Researcher: The target is a DUF982 domain-containing protein from the Rhizobium/Agrobacterium group: MRGATSGIFNVDQMNVIRDAHLDWCAEQSIDPGSPVGQQAAKMMFEAFENGHRDRAELIQACDAFVAARQEAVRLGAPAISSNAAD

The starting binder is a nanobody, numbered sequentially along its chain: QVQLQESGGGLVQPGGSLRLSCAASGFTDPIYFMSWVRQAPGEGREWVSTIFSFGSTKYYADSVEGRFTIARDNVKNTLYLLMDSLKSDDTAVYYCARVVRTDSGGPRTYWGQGTQVTVSS

Structure prediction before any mutation:
């Protein structure tokens, strides 16, 4: 996959995204390396690229992802693992 | 006033192809999922495919993976489902759904009216 960005994230931008992702995963009790953790990271990169740049906005984007996934699972979508390994 | 409107359904022979469209209007939410869900006569709803609002994250039901493609045109605010290699088991009413998170109410799902796909046997 081409990267979620067309440009270069500087160190400060990468740290914002990484810290938000780790914080969100910890709050949700999700392994950051799990399939769902990796999907959340991808969504944070995409949200960042589309103008949602601060930590609170990135966390809110992941909350919306979970809500949408829960509804999709209720509609019959397969659940995504929150653990990298058991 | 929000609206989802599907089109593109019809009668097709097995092995044939169709493209479904879902035009969205009136929505202001920046982060959402769009899905296709189908319902065959006498059965419950079956999830088909989902695409995230920015378009790079896509999911498919096992029964359609490799045959169906979900896509979004952000300029036209239109969701597509490209359906190839159709089988009689694909006969159903296909609904477009948009799932958003509200500030206080959890997820909210908006539905279109559906479009009939019939694969003749």
């Amino acid at each position: 996959m081409r990267g979620a960005t067309s440009g270069i994230f500087n160190v400060d931008q990468m740290n914002v995204i990484r810290d938000a992702h780790l914080d969100w995963c910890a709050e949700q009790s999700i392994d950051p390396g799990s399939p769902v953790g990796q999907q959340a990271a991808k969504m944070m990169f995409e949200a960042f690229e589309n103008g949602h740049r601060d930590r609170a906005e990135l966390i809110q984007a992941c909350d919306a992802f979970v809500a949408a996934r829960q509804e999709a699972v209720r509609l019959g979508a397969p659940a995504i693992s929150s653990n990298a390994a058991d | 006033q929000v609206q989802l409107q599907e089109s593109g359904g019809g009668l097709v022979q097995p092995g044939g192809s169709l493209r479904l469209s879902c035009a969205a209007s009136g929505f202001t939410d920046p982060i959402y999922f769009m899905s296709w869900v189908r319902q065959a006569p006498g059965e419950g709803r079956e999830w088909v495919s989902t695409i995230f609002s920015f378009g790079s994250t896509k999911y498919y039901a096992d029964s359609v993976e490799g045959r169906f493609t979900i896509a979004r045109d952000n300029v036209k605010n239109t969701l597509y489902l490209l359906m190839d290699s159709l089988k009689s088991d694909d006969t159903a009413v296909y609904y477009c759904a948009r799932v958003v998170r509200t500030d206080s109410g959890g997820p909210r799902t908006y539905w279109g009216q559906g479009t009939q796909v019939t694969v003749s046997s």

Modeller: All structures and binding outcomes here are computed predictions, not measurements.

Researcher: The binder's P107, in CDR3, rests against target A67. Does P107->Y cost us any binding?

Modeller: No, predicted binding holds about level, and the baseline stays. The variant has no reliable pose, so the tyrosine's contacts are unknown.

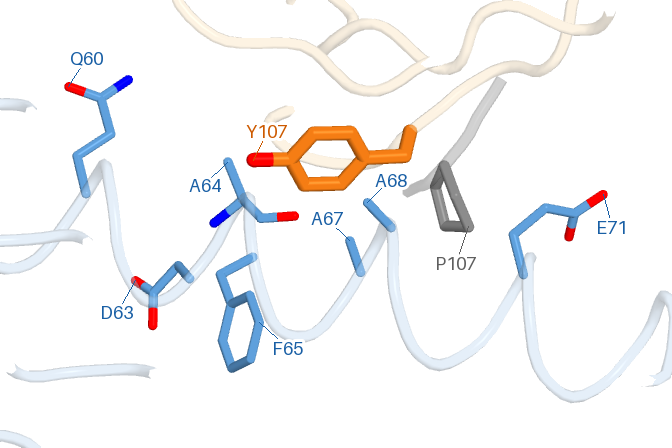
P107->Y laid onto the earlier pose, with the old side chain gray, the new one orange and target residues, including A64 and A67, blue. Only one of the repeated predictions is pictured each time, with dashes for its possible hydrogen bonds; a bond that most other predictions lack is treated as absent in the text.

Researcher: M34 in CDR1 has no steady target contact. With M34->D, would binding suffer?

Modeller: No, predicted binding improves, and this becomes the baseline. The aspartate makes no steady contact either, but binder T57 now meets target K42, suggesting an indirect effect.

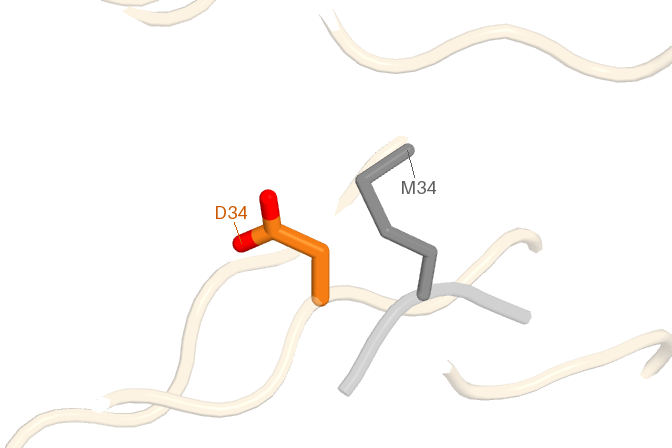
M34->D, with no target residue near enough to draw.

Researcher: F52 in CDR2 touches target M43 and E46. In CDR3, V99 touches target A67 and A68, while R101 meets Q60 and forms a salt bridge with D63. Predict how F52->D + V99->L + R101->T affects complex formation.

Modeller: It is predicted to be disfavoured, so the baseline stays. No dependable pose emerges. Losing the salt bridge or placing an acid near target E46 could each contribute.

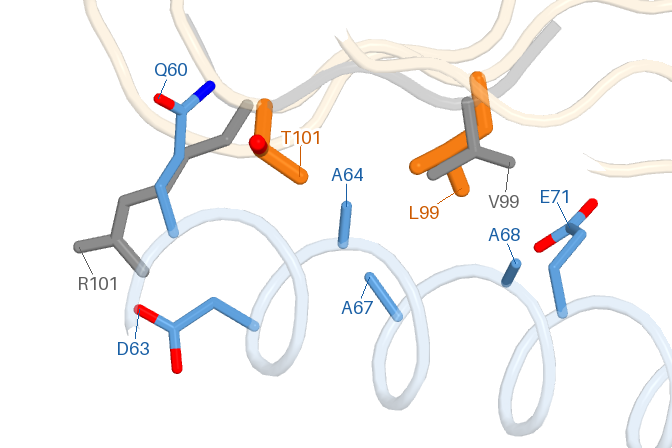
V99->L + R101->T near target Q60, D63, A67 and A68.

Researcher: P30 in CDR1 touches target H52. In CDR2, F52 lies against target M43 and E46, and S56 has a backbone hydrogen bond with E46. What would you expect from P30->S + F52->N + S56->T?

Modeller: Expect stronger binding, probably; all three edits enter the baseline. S30 only grazes target H52, while N52 and T56 both hydrogen-bond to E46. Donors plausibly suit that carboxylate, though this variant cannot apportion the credit.

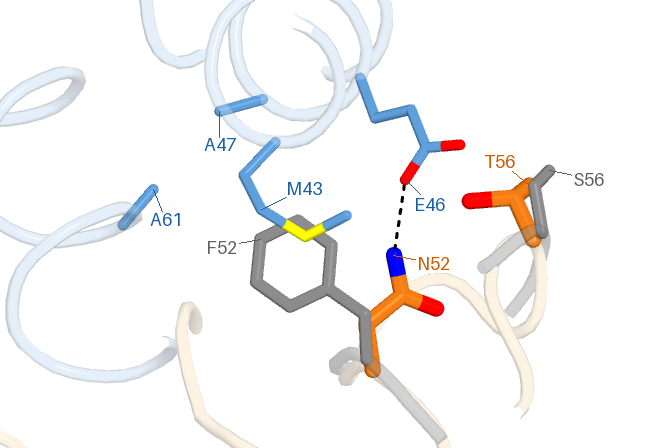
F52->N + S56->T near target M43 and E46.

Researcher: Binder P107 still touches target A67. Evaluate P107->Y against this baseline.

Modeller: It is predicted to underperform badly and is dropped. With no trustworthy pose, the cause is unclear, but an edit tolerated in one background can evidently be costly in another.

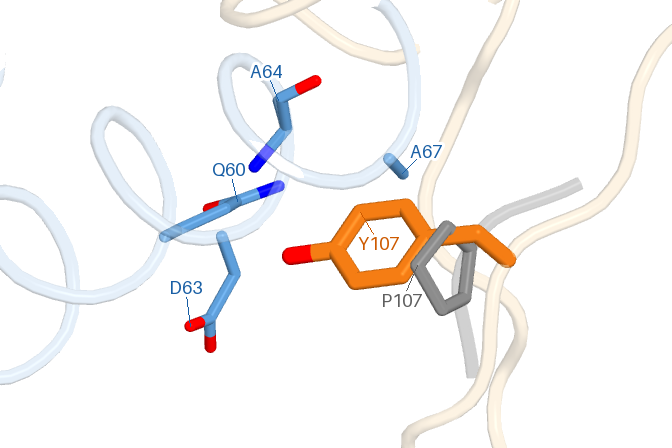
P107->Y near target Q60, D63, A64 and A67.

Researcher: D29 in CDR1 has no consistent target partner. Does D29->Y cost us anything?

Modeller: No, computed binding is about the same, and the baseline keeps D29. The tyrosine also finds no steady partner, which may be why little changes.

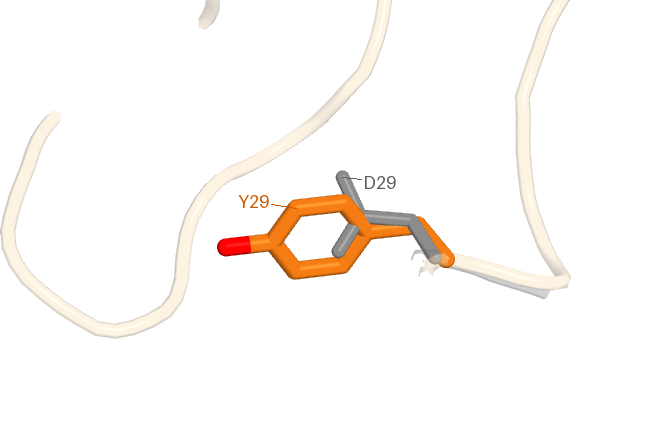
D29->Y, with no target residue within drawing range.

Researcher: T50 in CDR2 just brushes target R69. Would binding suffer with T50->W?

Modeller: Yes, predicted binding suffers greatly, so T50 stays. Tryptophan reaches target F65 and R69, but binder Y59 loses target F65 and binder F54 loses target H52. The bulky ring probably disturbs the surrounding fit.

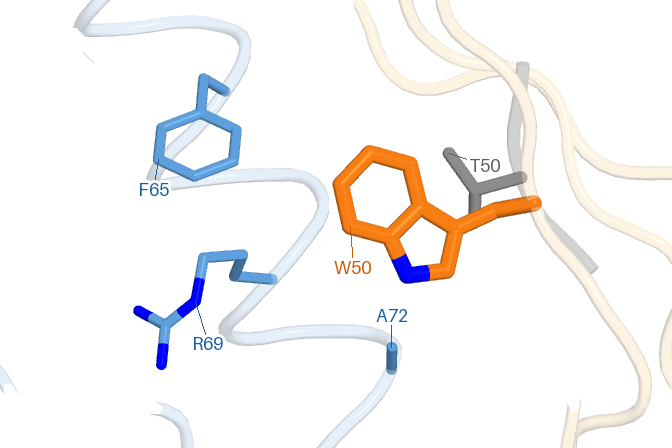
T50->W near target F65, R69 and A72.

Researcher: V100 in CDR3 makes no lasting target contact. Predict the effect of V100->T on complex formation.

Modeller: It is predicted to be favoured, giving a new baseline. T100 has no steady contact either, while target D63 trades its contact with binder R101 for one with P107. The loop may settle differently, but the contacts don't clearly explain the gain.

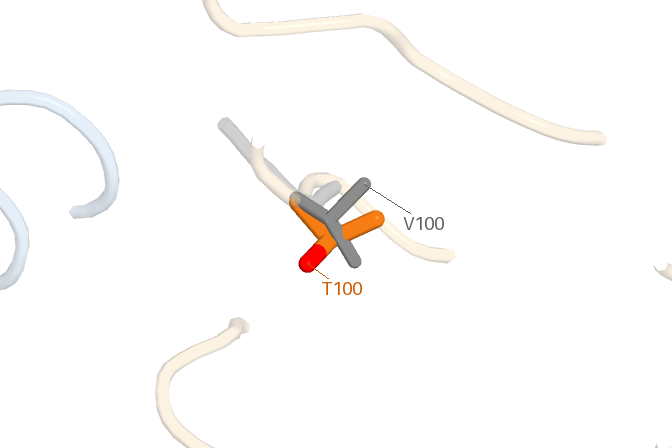
V100->T, with no target residue close enough to show.

Researcher: Binder S30 now hydrogen-bonds to target H52, and binder P107 touches target D63 and A67. What would you expect from S30->P + P107->R?

Modeller: Expect tighter binding, probably, and the baseline takes both edits. P30 rests on target H52, and R107 on target D63 and A64. Binder I31 leaves target E57 and gains a backbone hydrogen bond with Q60. Proline may steady CDR1, and arginine may suit the acidic D63, although no salt bridge is modelled and neither edit is isolated.

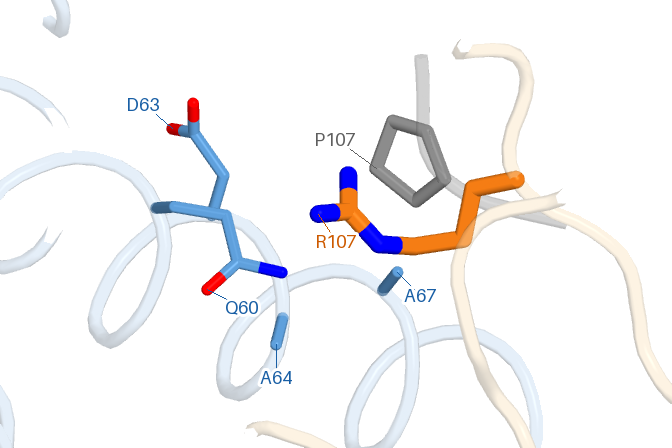
P107->R near target Q60, D63, A64 and A67.

Researcher: Besides that backbone bond, binder I31 contacts target H52, Q60 and A61. Binder N52 hydrogen-bonds to target E46. How does I31->V + N52->D compare with the baseline?

Modeller: It is predicted to fall far short, and neither edit stays. The pose is uncertain. Valine may fill the space less well, and aspartate replaces a donor with a charge that could repel target E46. Both variants carrying D52 fare worse, though always alongside other edits.

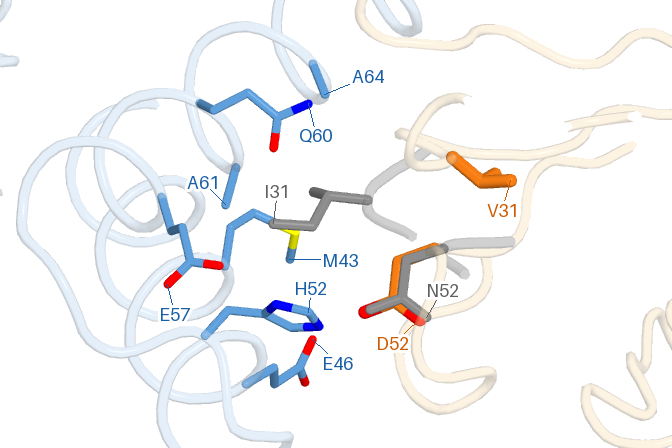
I31->V + N52->D laid onto the earlier pose, near target E46, H52, Q60 and A61.

Researcher: Binder D29 now hydrogen-bonds to target Q60, and P30 touches target H52. F54 in CDR2 covers target E46, A47, N50 and H52. Does D29->S + P30->S + F54->Y cost us binding?

Modeller: Yes, much predicted binding is lost, so the baseline stands. S29 has no steady contact, S30 skims target H52, and Y54 touches target A47 and N50 while hydrogen-bonding to H52. Binder I31 also loses its backbone bond with target Q60. A looser CDR1 may outweigh the new hydrogen bond.

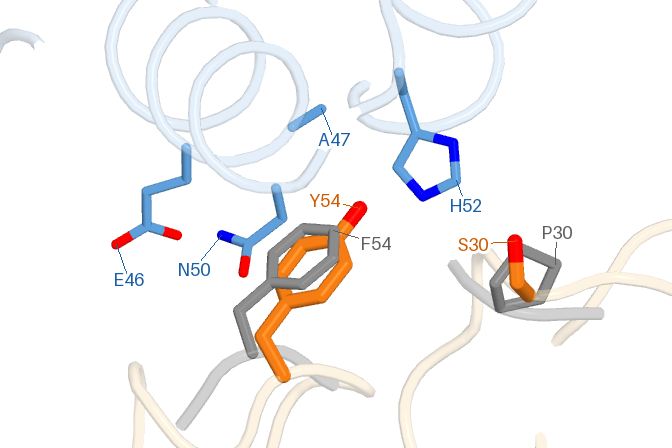
F54->Y + P30->S near target E46, A47, N50 and H52.

Researcher: Binder N52 donates a hydrogen bond to target E46. If we reverted it alone with N52->F, would binding suffer?

Modeller: Yes, modelled binding weakens, and N52 stays. The ring touches target M43, A64, F65 and A68 but cannot make that bond. Binder F33 loses target M43 and F65 and picks up A67, while binder I31 and F54 also shift contacts. Asparagine probably suits this spot by engaging target E46 while leaving F33 room.

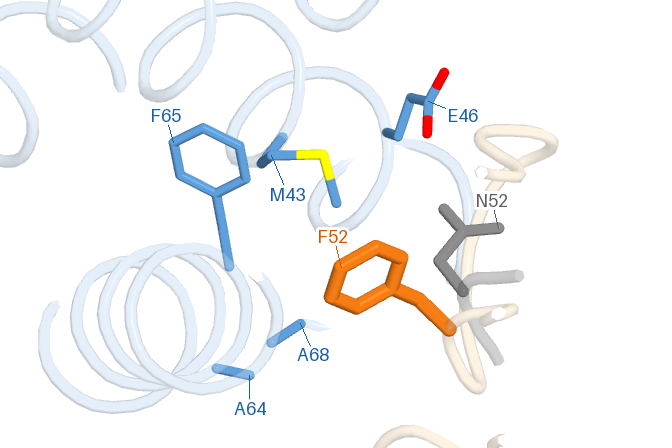
N52->F near target M43, E46, A64, F65 and A68.

Researcher: In CDR2, T56 hydrogen-bonds to target E46, and T57 bonds to target K42 and E46 while touching M43. Binder R107 meets target D63 and A64. Predict complex formation with T56->I + T57->L + R107->W.

Modeller: It is predicted to be strongly disfavoured, leaving the baseline unchanged. I56 touches target E46, L57 touches target K42 and M43, and W107 spans target D63, A64 and A67. The threonines' hydrogen bonds vanish, and binder I31 loses target H52 and its backbone bond with Q60. Hydrophobic groups are probably poor partners for these charged residues.

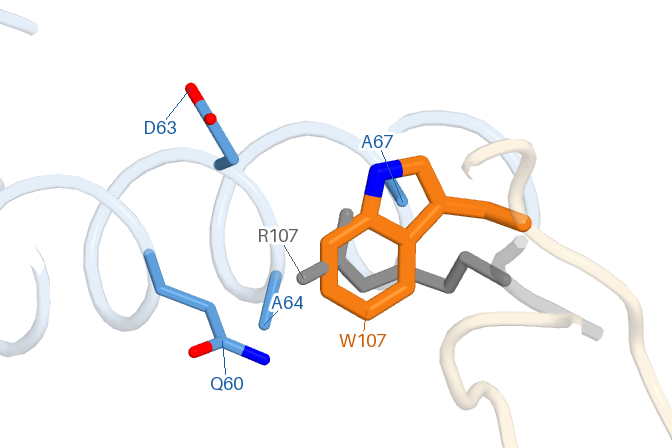
R107->W near target Q60, D63, A64 and A67.

Researcher: F33 in CDR1 sits among target M43, A64, F65 and A68. What would you expect from F33->Y?

Modeller: Expect much weaker binding, so F33 stays. There is no reliable pose to inspect, but the added hydroxyl may lack room or a polar partner in this hydrophobic patch.

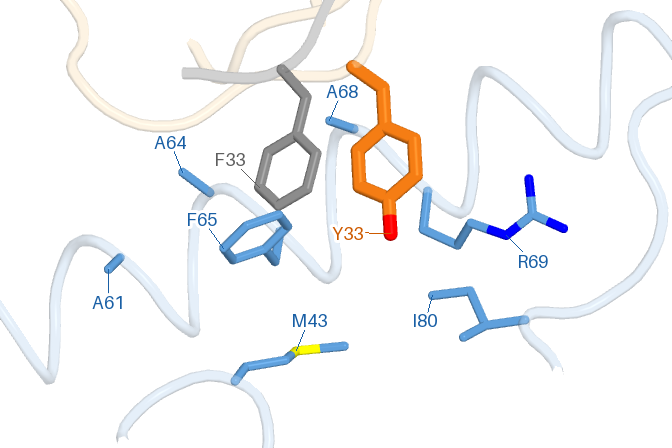
F33->Y near target M43, A64, F65 and A68.

Researcher: Binder T56 bonds to target E46, V99 touches target A67 and A68, and R107 touches target D63 and A64. Evaluate T56->S + V99->L + R107->P.

Modeller: It is predicted to underperform the baseline and is set aside. S56 keeps the bond, L99 adds target A64, and binder R45 gains target L75, but P107 touches only target A67. Losing target D63 may matter, though the three effects cannot be separated.

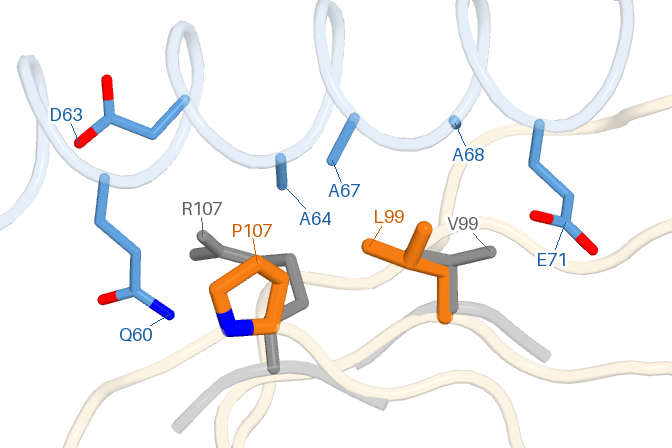
V99->L + R107->P near target D63, A64, A67 and A68.

Researcher: Binder F33 occupies its hydrophobic patch, and T56 bonds to target E46. Y59 in CDR2 hydrogen-bonds to target Q39 and leans on F65. Does F33->M + T56->I + Y59->A cost us anything?

Modeller: Yes, predicted binding falls sharply, and the baseline stays. No convincing pose emerges. Removing two aromatic rings and two hydroxyls probably sacrifices both packing and hydrogen bonds.

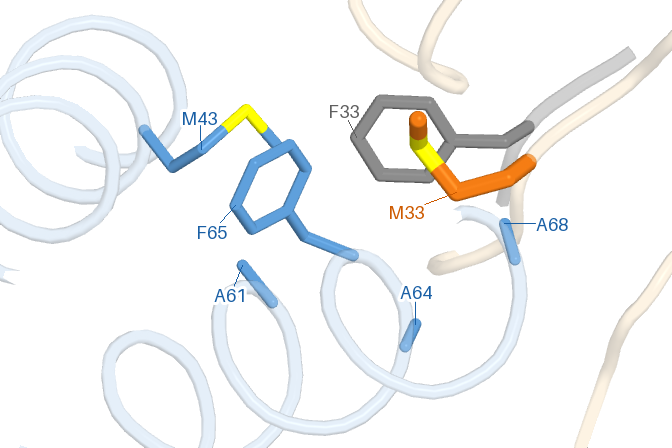
F33->M near target M43, A61, A64, F65 and A68.

Researcher: Which design ranks best overall?

Modeller: The one carrying M34->D + F52->N + S56->T + V100->T + P107->R, with P30 as it began. It is predicted to bind far better than the start, with moderate confidence in its interface: QVQLQESGGGLVQPGGSLRLSCAASGFTDPIYFDSWVRQAPGEGREWVSTINSFGTTKYYADSVEGRFTIARDNVKNTLYLLMDSLKSDDTAVYYCARVTRTDSGGRRTYWGQGTQVTVSS

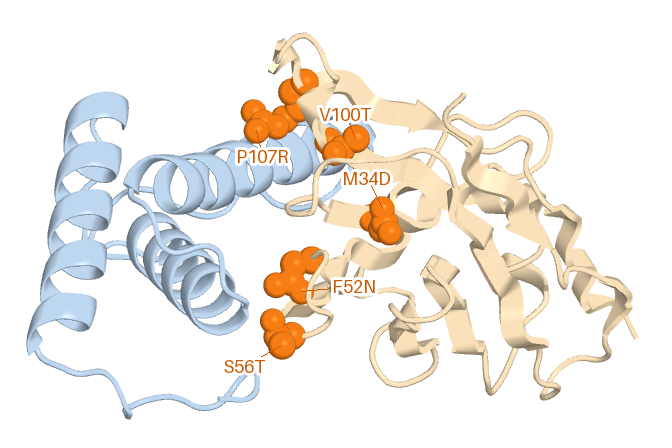
The whole final complex, with the target pale blue, the binder pale orange and side chains that differ from the start as orange spheres.

Researcher: What does this target want from a binder?

Modeller: The predictions favour a hydrophobic centre with polar partners beside it. Binder F33 covers target M43, A64, F65 and A68, while the small donors N52, T56 and T57 surround target E46. Aromatic F54 and Y59 extend the binder's reach to target H52 and Q39. In CDR1, D29, P30 and I31 hold target H52, Q60 and A61. In CDR3, V99 meets target A67 and A68, and R107 lies by target D63. Hydrophobic framework residues V37, W47 and W111 gather around target L75. Binder D34 and T100 appear to help indirectly.

The predictions argue against tyrosine at binder position 33 or 107, tryptophan at 50 and phenylalanine at 52. Less certainly, since those edits come in groups, they disfavour an acid at 52 and hydrophobic replacements at 56 and 57.